Engineer: A tyrosine on one strand of the target, Enhancer of rudimentary homolog, lies against a cluster of side chains from our 80-residue minibinder.

The target sequence is: MAQRHTIILIQPTTNRATRTFMDYESVPAAMDGICGQFEKRLKEANPNLRNITYDVSDLYKYIEALTDLSALVFDPAILAYAPFDRSWIKQQAFQRLKRLAKN

The starting binder is: MLEYIEIRKFPNGAVWLDTPVALGLIIPSKKDPNYFLAILPGKDKNENSGALPSKYVARIKKKDIDKALKKMIEIAEELQ

In silico complex, binder last:
């Protein structure tokens, strides 16, 4: 798979000071990063649980609750970054989780 | 004229240019600390196209950050 530098733009709350970005070397790495942020929130909210489990609907609720979430993905065919919205991110995150579950 | 221009600098050297019509990013290269990636993405807030290419992409040296910011502001002014 071609490596596509991926920038995640995120604003978790309505407070604009929470706006930030994270960048990754690939789309799968970015999806792992987003899922990791969600898992971190789950652990913080449930500190007494040894193991955190969730289904895709829980991840989607987290993603929909973010004030803003989008991605910029480098396309080497045009040497430019293409923007993608929250729906695309949900779809990519689902595909990533499916792939990991098949291992 | 843009209604606002907000420049935010991050500890890792990244720069964020926030305007009403576009968000500009200058991100340090992970492979070469002397280089930065300057991006002004295409923006489509009210449509689900999401696929507009970036309005500006450049690989720049650290000394050229201010020049890249000026260029991105000029482009954003043309977009409004």
């Amino acid at each position: 798979m071609a490596q596509r530098h991926t920038i995640i733009l995120i604003q978790p709350t309505t407070n604009r000071a929470t706006r930030t970005f994270m960048d990754y070397e690939s789309v799968p790495a970015a999806m792992d990063g987003i899922c990791g942020q969600f898992e971190k929130r789950l652990k913080e909210a449930n500190p007494n649980l040894r193991n955190i489990t969730y289904d895709v609907s829980d991840l989607y609720k987290y993603i929909e609750a973010l004030t803003d979430l989008s991605a910029l993905v480098f396309d080497p065919a045009i040497l430019a970054y293409a923007p993608f919205d929250r729906s695309w991110i949900k779809q990519q995150a689902f595909q990533r989780l499916k792939r990991l579950a098949k291992n | 004229m843009l209604e606002y221009i907000e420049i935010r600098k991050f500890p890792n050297g990244a720069v964020w240019l926030d305007t009403p019509v576009a968000l500009g990013l200058i991100i340090p290269s992970k492979k070469d600390p002397n280089y930065f990636l300057a991006i002004l993405p295409g923006k489509d807030k009210n449509e689900n196209s999401g696929a507009l290419p970036s309005k500006y992409v450049a690989r720049i040296k650290k000394k050229d950050i201010d020049k890249a910011l000026k260029k991105m502001i000029e482009i954003a002014e043309e977009l409004q």

Analyst: That is the target's Tyr81, and the binder meets it with Leu37, Ile39, Ser54 and Val57. All structures and outcomes here are computed rather than measured, so real binding may differ.

Engineer: The binder's Phe10, on strand 1, rests against target Phe21. Is Phe10Ile predicted to hurt the interaction?

Analyst: No, it probably stays the same. Isoleucine finds no steady contact, which suggests the ring contributes little here. The parent sequence, meaning the best design so far, stays as it is.

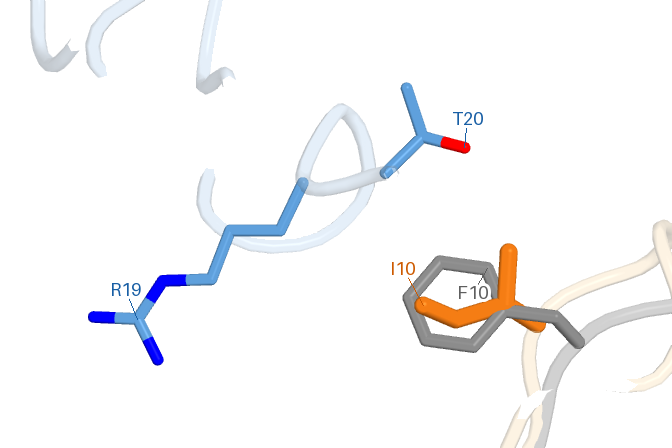
Phe10Ile near target Arg19 and Thr20, with the old binder laid onto the new pose, the old side chain gray, the new one orange and target residues blue. Throughout, dashed lines are the polar contacts of just the one model drawn; the description keeps to bonds found in a majority of the models.

Engineer: Binder Ala14, on strand 2, also touches target Phe21. Does Ala14Ser reduce predicted affinity?

Analyst: No, it seems steady, and alanine stays. Serine keeps the contact, probably because it is nearly as small. Elsewhere, the binder loses some contacts with target Tyr81 and gains others with target Arg16 and Pro83.

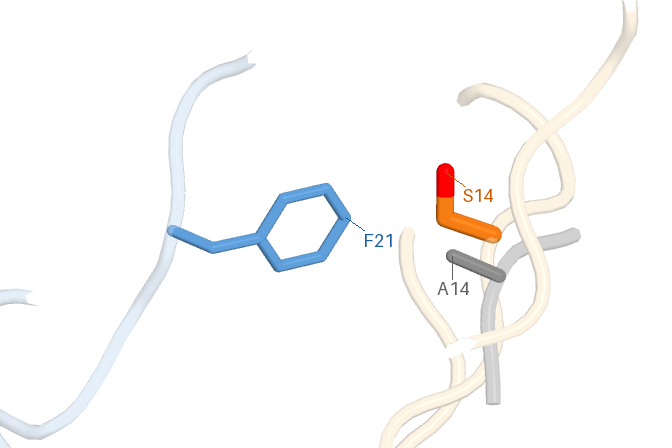
Ala14Ser beside target Phe21.

Engineer: Take Phe10Asp with Pro41Leu, replacing the ring on target Phe21 and a strand 4 proline on target Leu72. Is this mutant expected to bind more weakly than the parent sequence, or more strongly?

Analyst: Far more strongly, by the prediction, and it becomes the parent sequence. Asp10 has no steady contact, while Leu41 lies against target Leu72. Binder Lys31 gains a salt bridge to target Glu25, though some packing on target Ile7 and Leu9 is lost. Leucine may suit both the strand and its nonpolar neighbour better than proline, but the two substitutions come together, so neither can take sole credit.

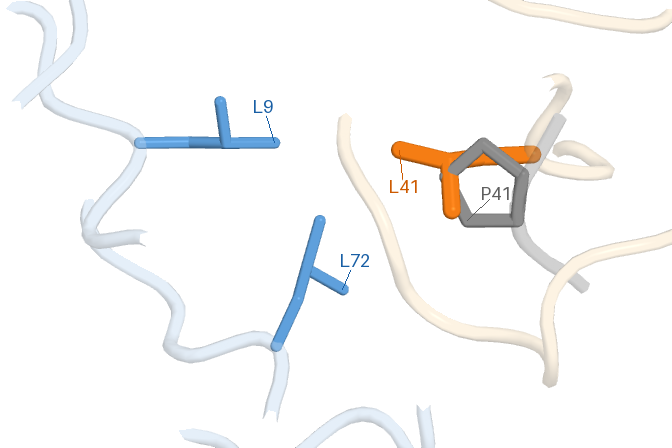
Pro41Leu with target Leu9 and Leu72.

Engineer: If we make Ala14Met, lengthening the side chain against target Phe21, do we lose modelled affinity?

Analyst: Yes, it falls. Methionine reaches target Leu9 as well as Phe21, but the pose shifts and binder Trp16 comes away from target Thr20 and Phe21. The longer side chain seems to fit only by displacing its neighbours.

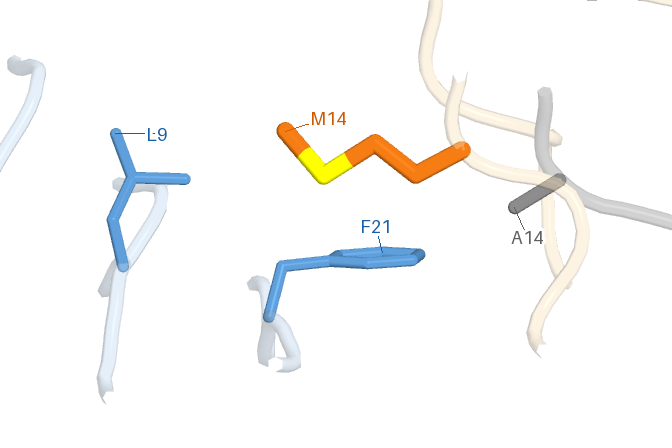
Ala14Met with target Leu9 and Phe21.

Engineer: In the binder's loops, Lys30 forms a salt bridge with target Asp23 and hydrogen bonds to its backbone, while Ala51 grazes target Pro83. Does Lys30Ala with Ala51Glu give better predicted affinity than the parent sequence?

Analyst: No, far poorer. The mutant has no reliable placement on the target, so its contacts can't be read. Losing the charge pair is a plausible cause, though putting a carboxylate beside a nonpolar proline could also cost something.

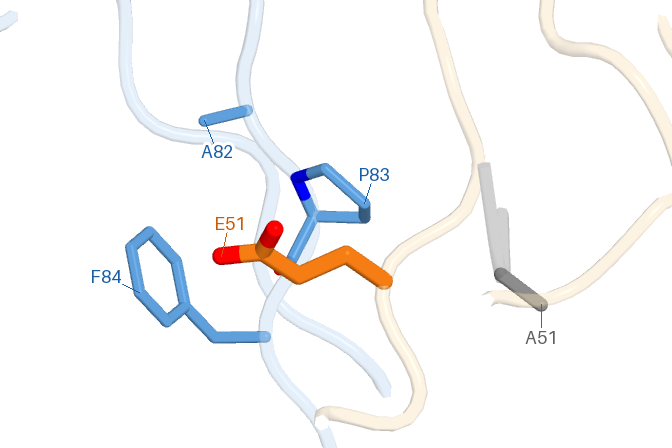
Ala51Glu laid onto the earlier design's pose, near target Ala82, Pro83 and Phe84.

Engineer: Binder Ile27, on strand 3, sits against target Ile7, Phe21 and Asp23. Would Ile27Glu be worth keeping?

Analyst: No, predicted binding declines sharply. Glutamate still touches target Phe21, but it loses target Ile7 and brings a negative charge close to target Asp23. Binder Lys30 also loses its hydrogen bond to that aspartate's backbone. Repulsion and lost hydrophobic packing probably both contribute.

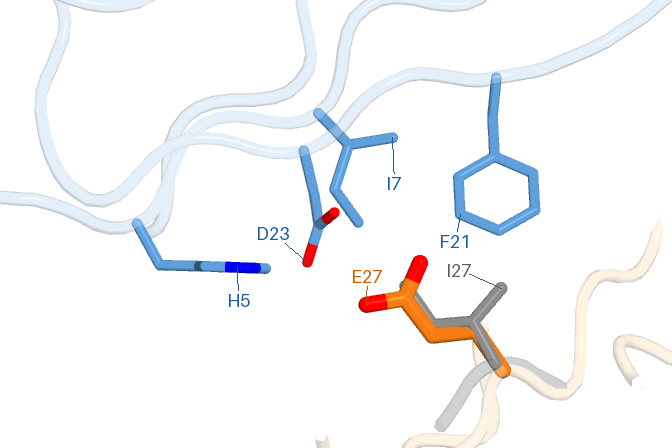
Ile27Glu among target His5, Ile7, Phe21 and Asp23.

Engineer: Binder Leu41 leans on target Leu72. Is Leu41Asp likely to hurt the interaction?

Analyst: Yes, it is predicted to hurt badly. Aspartate still reaches the same leucine, so the trouble probably lies in its chemistry. A carboxylate pressed against hydrocarbon gives up favorable contacts with water and gets little in return.

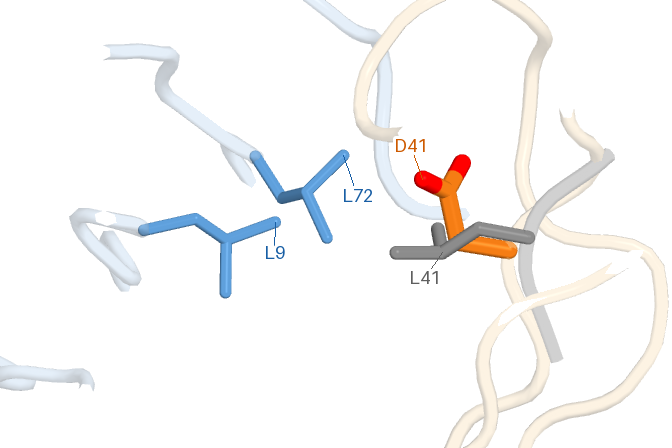
Leu41Asp with target Leu9 and Leu72.

Engineer: Leu52, in a binder loop, only brushes target Pro83. Does Leu52Val reduce the expected affinity?

Analyst: No, it seems steady, so leucine stays. Valine makes glancing contact with target Tyr81 and Pro83. Neither side chain appears to engage enough for the difference to matter.

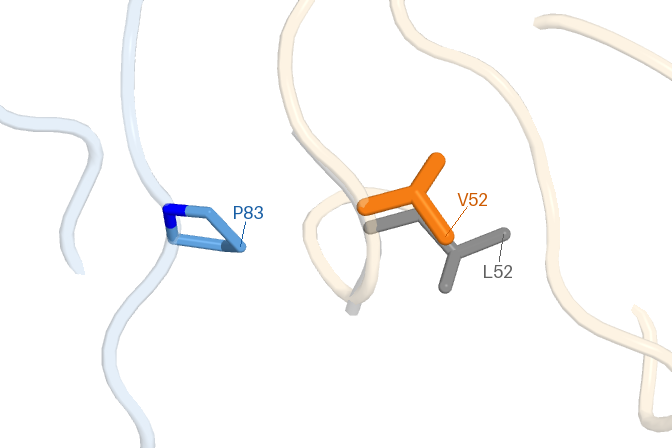
Leu52Val near target Pro83.

Engineer: In the parent sequence, Leu25 on strand 3 contacts target Phe21. Would the Leu25Tyr mutant be predicted to bind more weakly or more strongly?

Analyst: Much more weakly, most likely, and no dependable bound arrangement emerges. My inference is that a rigid ring tipped with a hydroxyl is too bulky or too polar for this hydrophobic part of the interface.

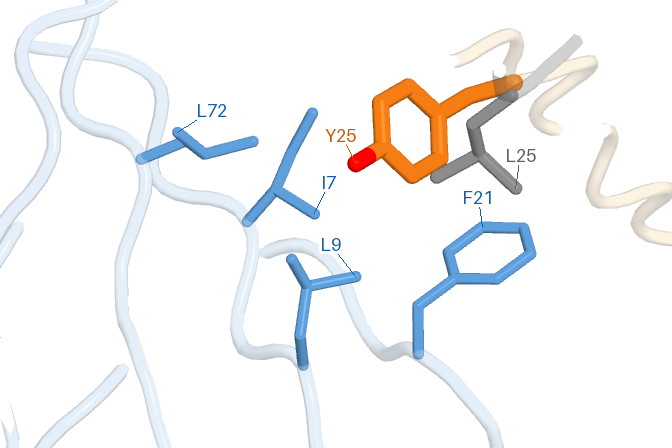
Leu25Tyr with target Ile7, Leu9, Phe21 and Leu72.

Engineer: Asn48, in a binder loop, has no consistent target contact. If we make Asn48Pro, do we lose predicted affinity?

Analyst: No, we gain it, and Pro48 joins the parent sequence. Proline has no steady contact either. Elsewhere, binder Asn12 gains a hydrogen bond to target Thr20, binder Pro53 moves from target Pro83 to Ile78, and binder Trp16 leaves target Phe21. Proline may restrict the loop to a useful shape, but the contacts don't establish that.

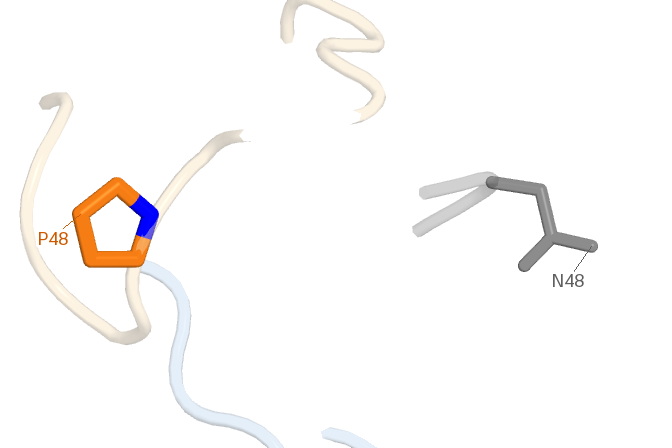
Asn48Pro, with the old binder laid onto the new pose and no target residue close enough to draw.

Engineer: Ser29, in another binder loop, also lacks a steady partner. Does Ser29Asp give better computed affinity than the parent sequence?

Analyst: Yes, better, and it is carried forward. Aspartate makes no steady target contact, and the only addition is binder Ser49 against target Pro83. An effect on loop shape or local charge is possible, but the contacts leave the gain largely unexplained.

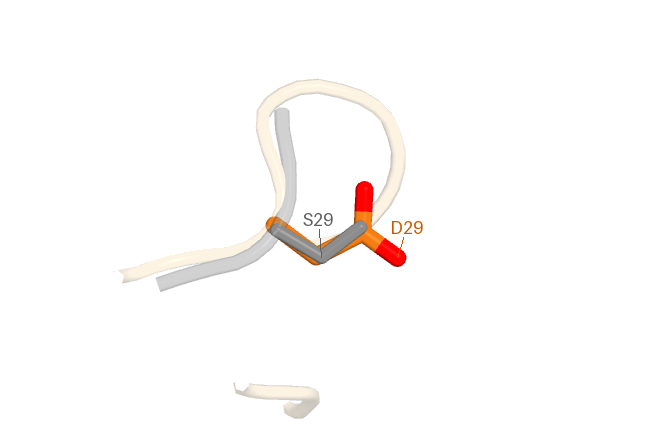
Ser29Asp, with no target residue near enough to show.

Engineer: The binder's loop residue Ser54 nestles against target Tyr81 and hydrogen bonds to it, including backbone to backbone. Would Ser54Thr be worth adopting?

Analyst: No, modelled binding declines steeply. Threonine keeps a hydrogen bond to the tyrosine's backbone but loses the backbone pairing and the packing. Binder Leu41 and Ser49 also leave target Pro83. The extra methyl may distort the loop more widely, since the Ala14Ser mutant loses similar tyrosine contacts without a penalty.

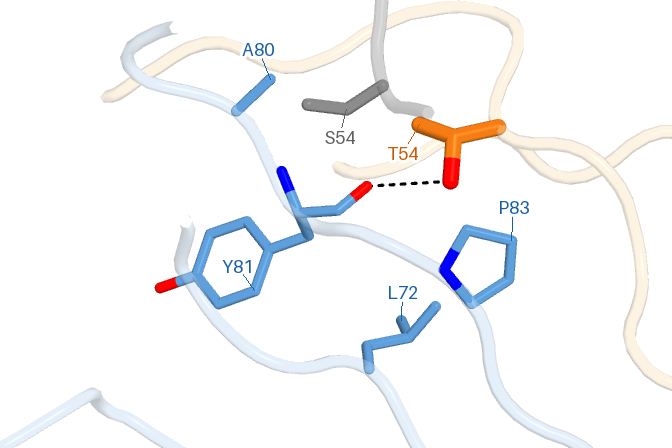
Ser54Thr with target Leu72, Ala80, Tyr81 and Pro83.

Engineer: Ala14Gly removes the methyl that touches target Phe21. Is that expected to hurt the interaction?

Analyst: No, it probably stays the same, and we retain alanine. Glycine hardly reaches the ring, but binder Asp10 and Trp16 now pack there, which may compensate. With serine tolerated and methionine unfavorable, smallness seems to be what this position needs.

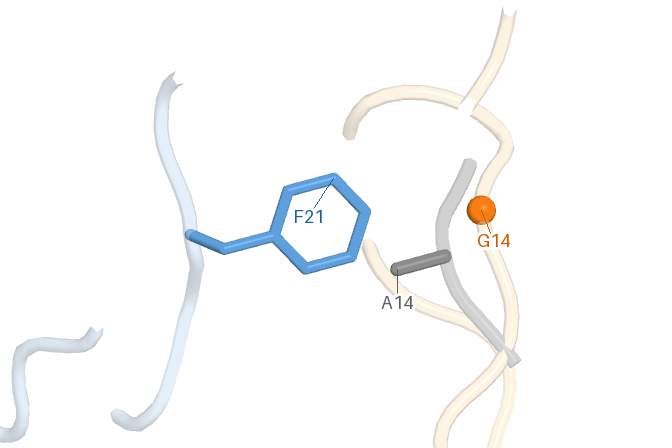
Ala14Gly beside target Phe21.

Engineer: Binder Arg8, on strand 1, hydrogen bonds to the backbone of target Arg19, and binder Leu41 now touches target Leu72 and Pro83. Does Arg8Lys with Leu41Tyr reduce predicted affinity?

Analyst: No, it seems steady, and neither is carried forward. Lysine loses the hydrogen bond and just skims target Arg16, Ala17 and Arg19. Tyrosine keeps the contact with target Leu72, perhaps because its ring offers nonpolar surface as leucine does. Opposing effects could also be cancelling.

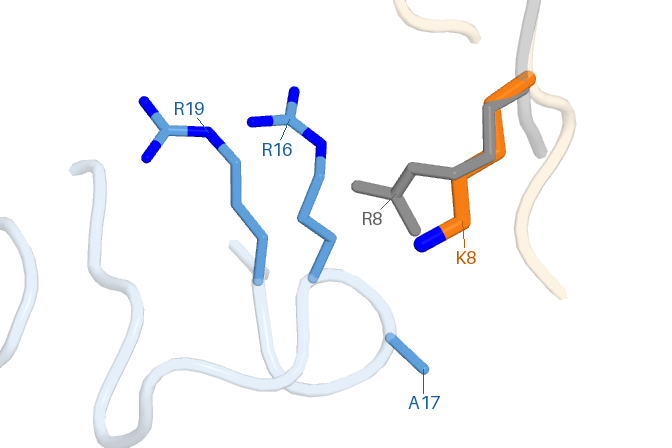
Arg8Lys near target Arg16, Ala17 and Arg19.

Engineer: Arg8Ser also replaces that partner of target Arg19. Pair it with Pro48Tyr, where the proline now grazes target Asp85. Is the predicted binding weaker or stronger?

Analyst: Probably neither, so the parent sequence stands. Ser8 scarcely reaches target Arg19. Tyr48 lies against target Ser70 and Pro83 and pairs its backbone with target Asp85, while binder Asp18 gains salt bridges to target Arg16 and Arg19. These gains may be offset by losses, including binder Ser49 and Ala51 leaving target Pro83.

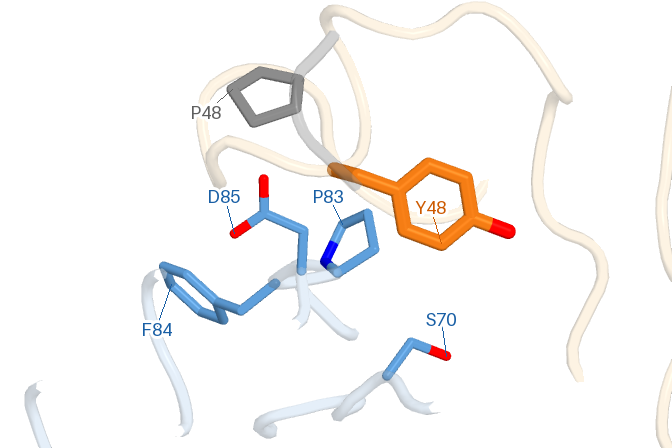
Pro48Tyr with target Ser70, Pro83, Phe84 and Asp85, the old binder laid onto the new pose.

Engineer: Binder Ile39, on strand 4, presses on target Tyr81, and binder Pro53 rests on target Ile78. If we make Ile39Phe and Pro53Lys, do we lose expected affinity?

Analyst: Yes, it falls a long way, and the binder's position becomes uncertain. Phenylalanine might crowd the tyrosine, or lysine might loosen a loop that proline holds against a nonpolar surface. This mutant can't separate the two.

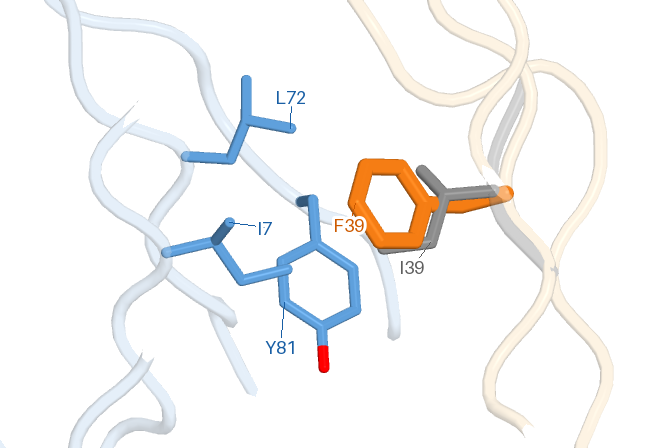
Ile39Phe laid onto the earlier design's pose, with target Ile7, Leu72 and Tyr81.

Engineer: Binder Leu23, on strand 3, makes only faint contact with target Leu9. Does Leu23Tyr give better predicted affinity than the parent sequence?

Analyst: No, about equal, so leucine remains. Tyrosine lightly touches target Leu9 and Leu72, while contacts around target Thr20 and Phe21 rearrange. There seems to be room for a ring here, but little for it to grip.

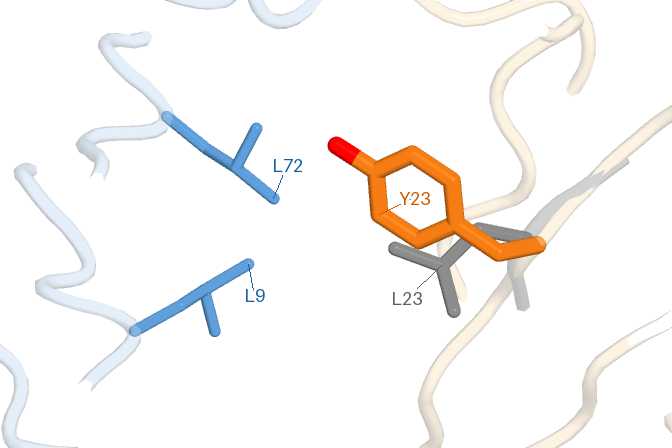
Leu23Tyr near target Leu9 and Leu72.

Engineer: The binder's loop residue Ser49 lies against target Pro83 and Phe84, and its Ser54 is paired with target Tyr81. Would Ser49Val with Ser54Asp be worth keeping?

Analyst: No, computed binding declines greatly, with no trustworthy pose to inspect. Given the threonine result, I suspect position 54 also struggles with a larger, charged residue. A branched valine could disturb the loop too.

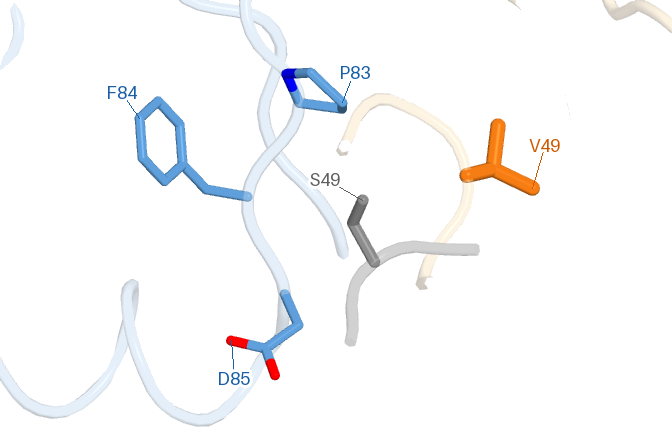
Ser49Val laid onto the earlier design's pose, near target Pro83, Phe84 and Asp85.

Engineer: Binder Ile27 still contacts target Ile7, Phe21 and Asp23. Is Ile27Trp likely to hurt the interaction?

Analyst: Yes, the predicted loss is large. Tryptophan keeps those partners and even hydrogen bonds to target Asp23, so its own contacts don't explain the result. Its bulk may unsettle the surrounding interface, where binder Asp10, Asn12 and Trp16 lose contacts with target Thr20, Phe21 and Leu9, respectively.

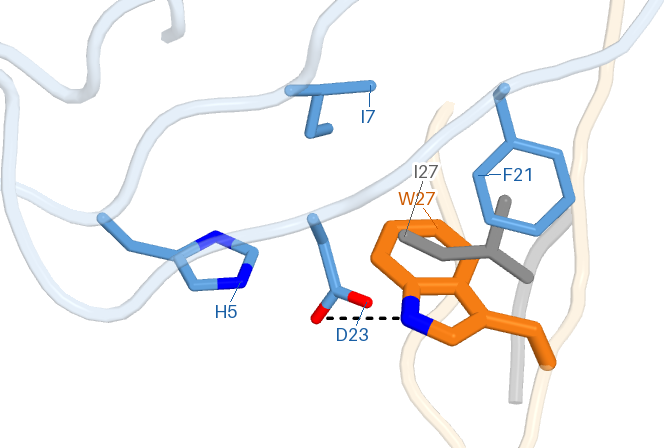
Ile27Trp among target His5, Ile7, Phe21 and Asp23.

Engineer: Which design comes out best overall?

Analyst: The one carrying Phe10Asp, Ser29Asp, Pro41Leu and Asn48Pro. It is predicted to bind far better than the starting binder, and its interface is modelled with confidence.

Its sequence is: MLEYIEIRKDPNGAVWLDTPVALGLIIPDKKDPNYFLAILLGKDKNEPSGALPSKYVARIKKKDIDKALKKMIEIAEELQ

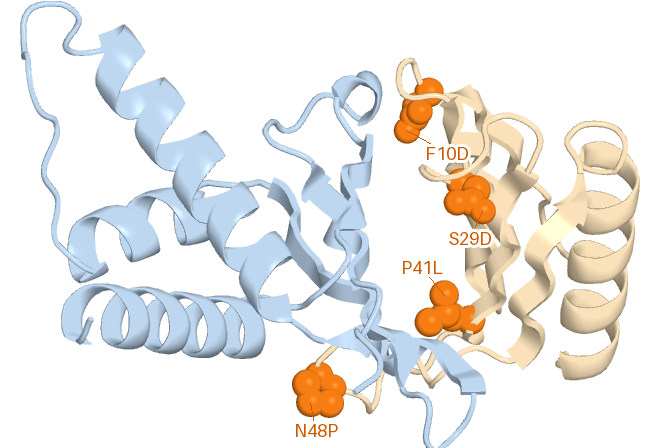
The whole final complex, with the target pale blue, the binder pale orange and the side chains that differ from the start as orange spheres.

Engineer: So what does this target want from a binder?

Analyst: The predictions favor medium-sized hydrophobic side chains laid across the target's strands. Around target Ile7 and Phe21, that means isoleucine at binder position 27 and leucine at 25, with a small residue at 14 and binder Trp16 nearby. Target Leu72 favors nonpolar surface at binder position 41, where leucine serves and tyrosine appears tolerated. Target Tyr81 is met by binder Leu37, Ile39 and Val57, with a small serine at 54 pairing with its backbone. Binder Lys30 complements target Asp23, although the mutants that remove Lys30 or Ile39 each carry another substitution.

They also favor Asp29 and Pro48 in the binder's loops, despite little direct contact. What they disfavor is negative charge at binder positions 27 and 41, large rings at 25 and 27, a long side chain at 14, and even an extra methyl at 54.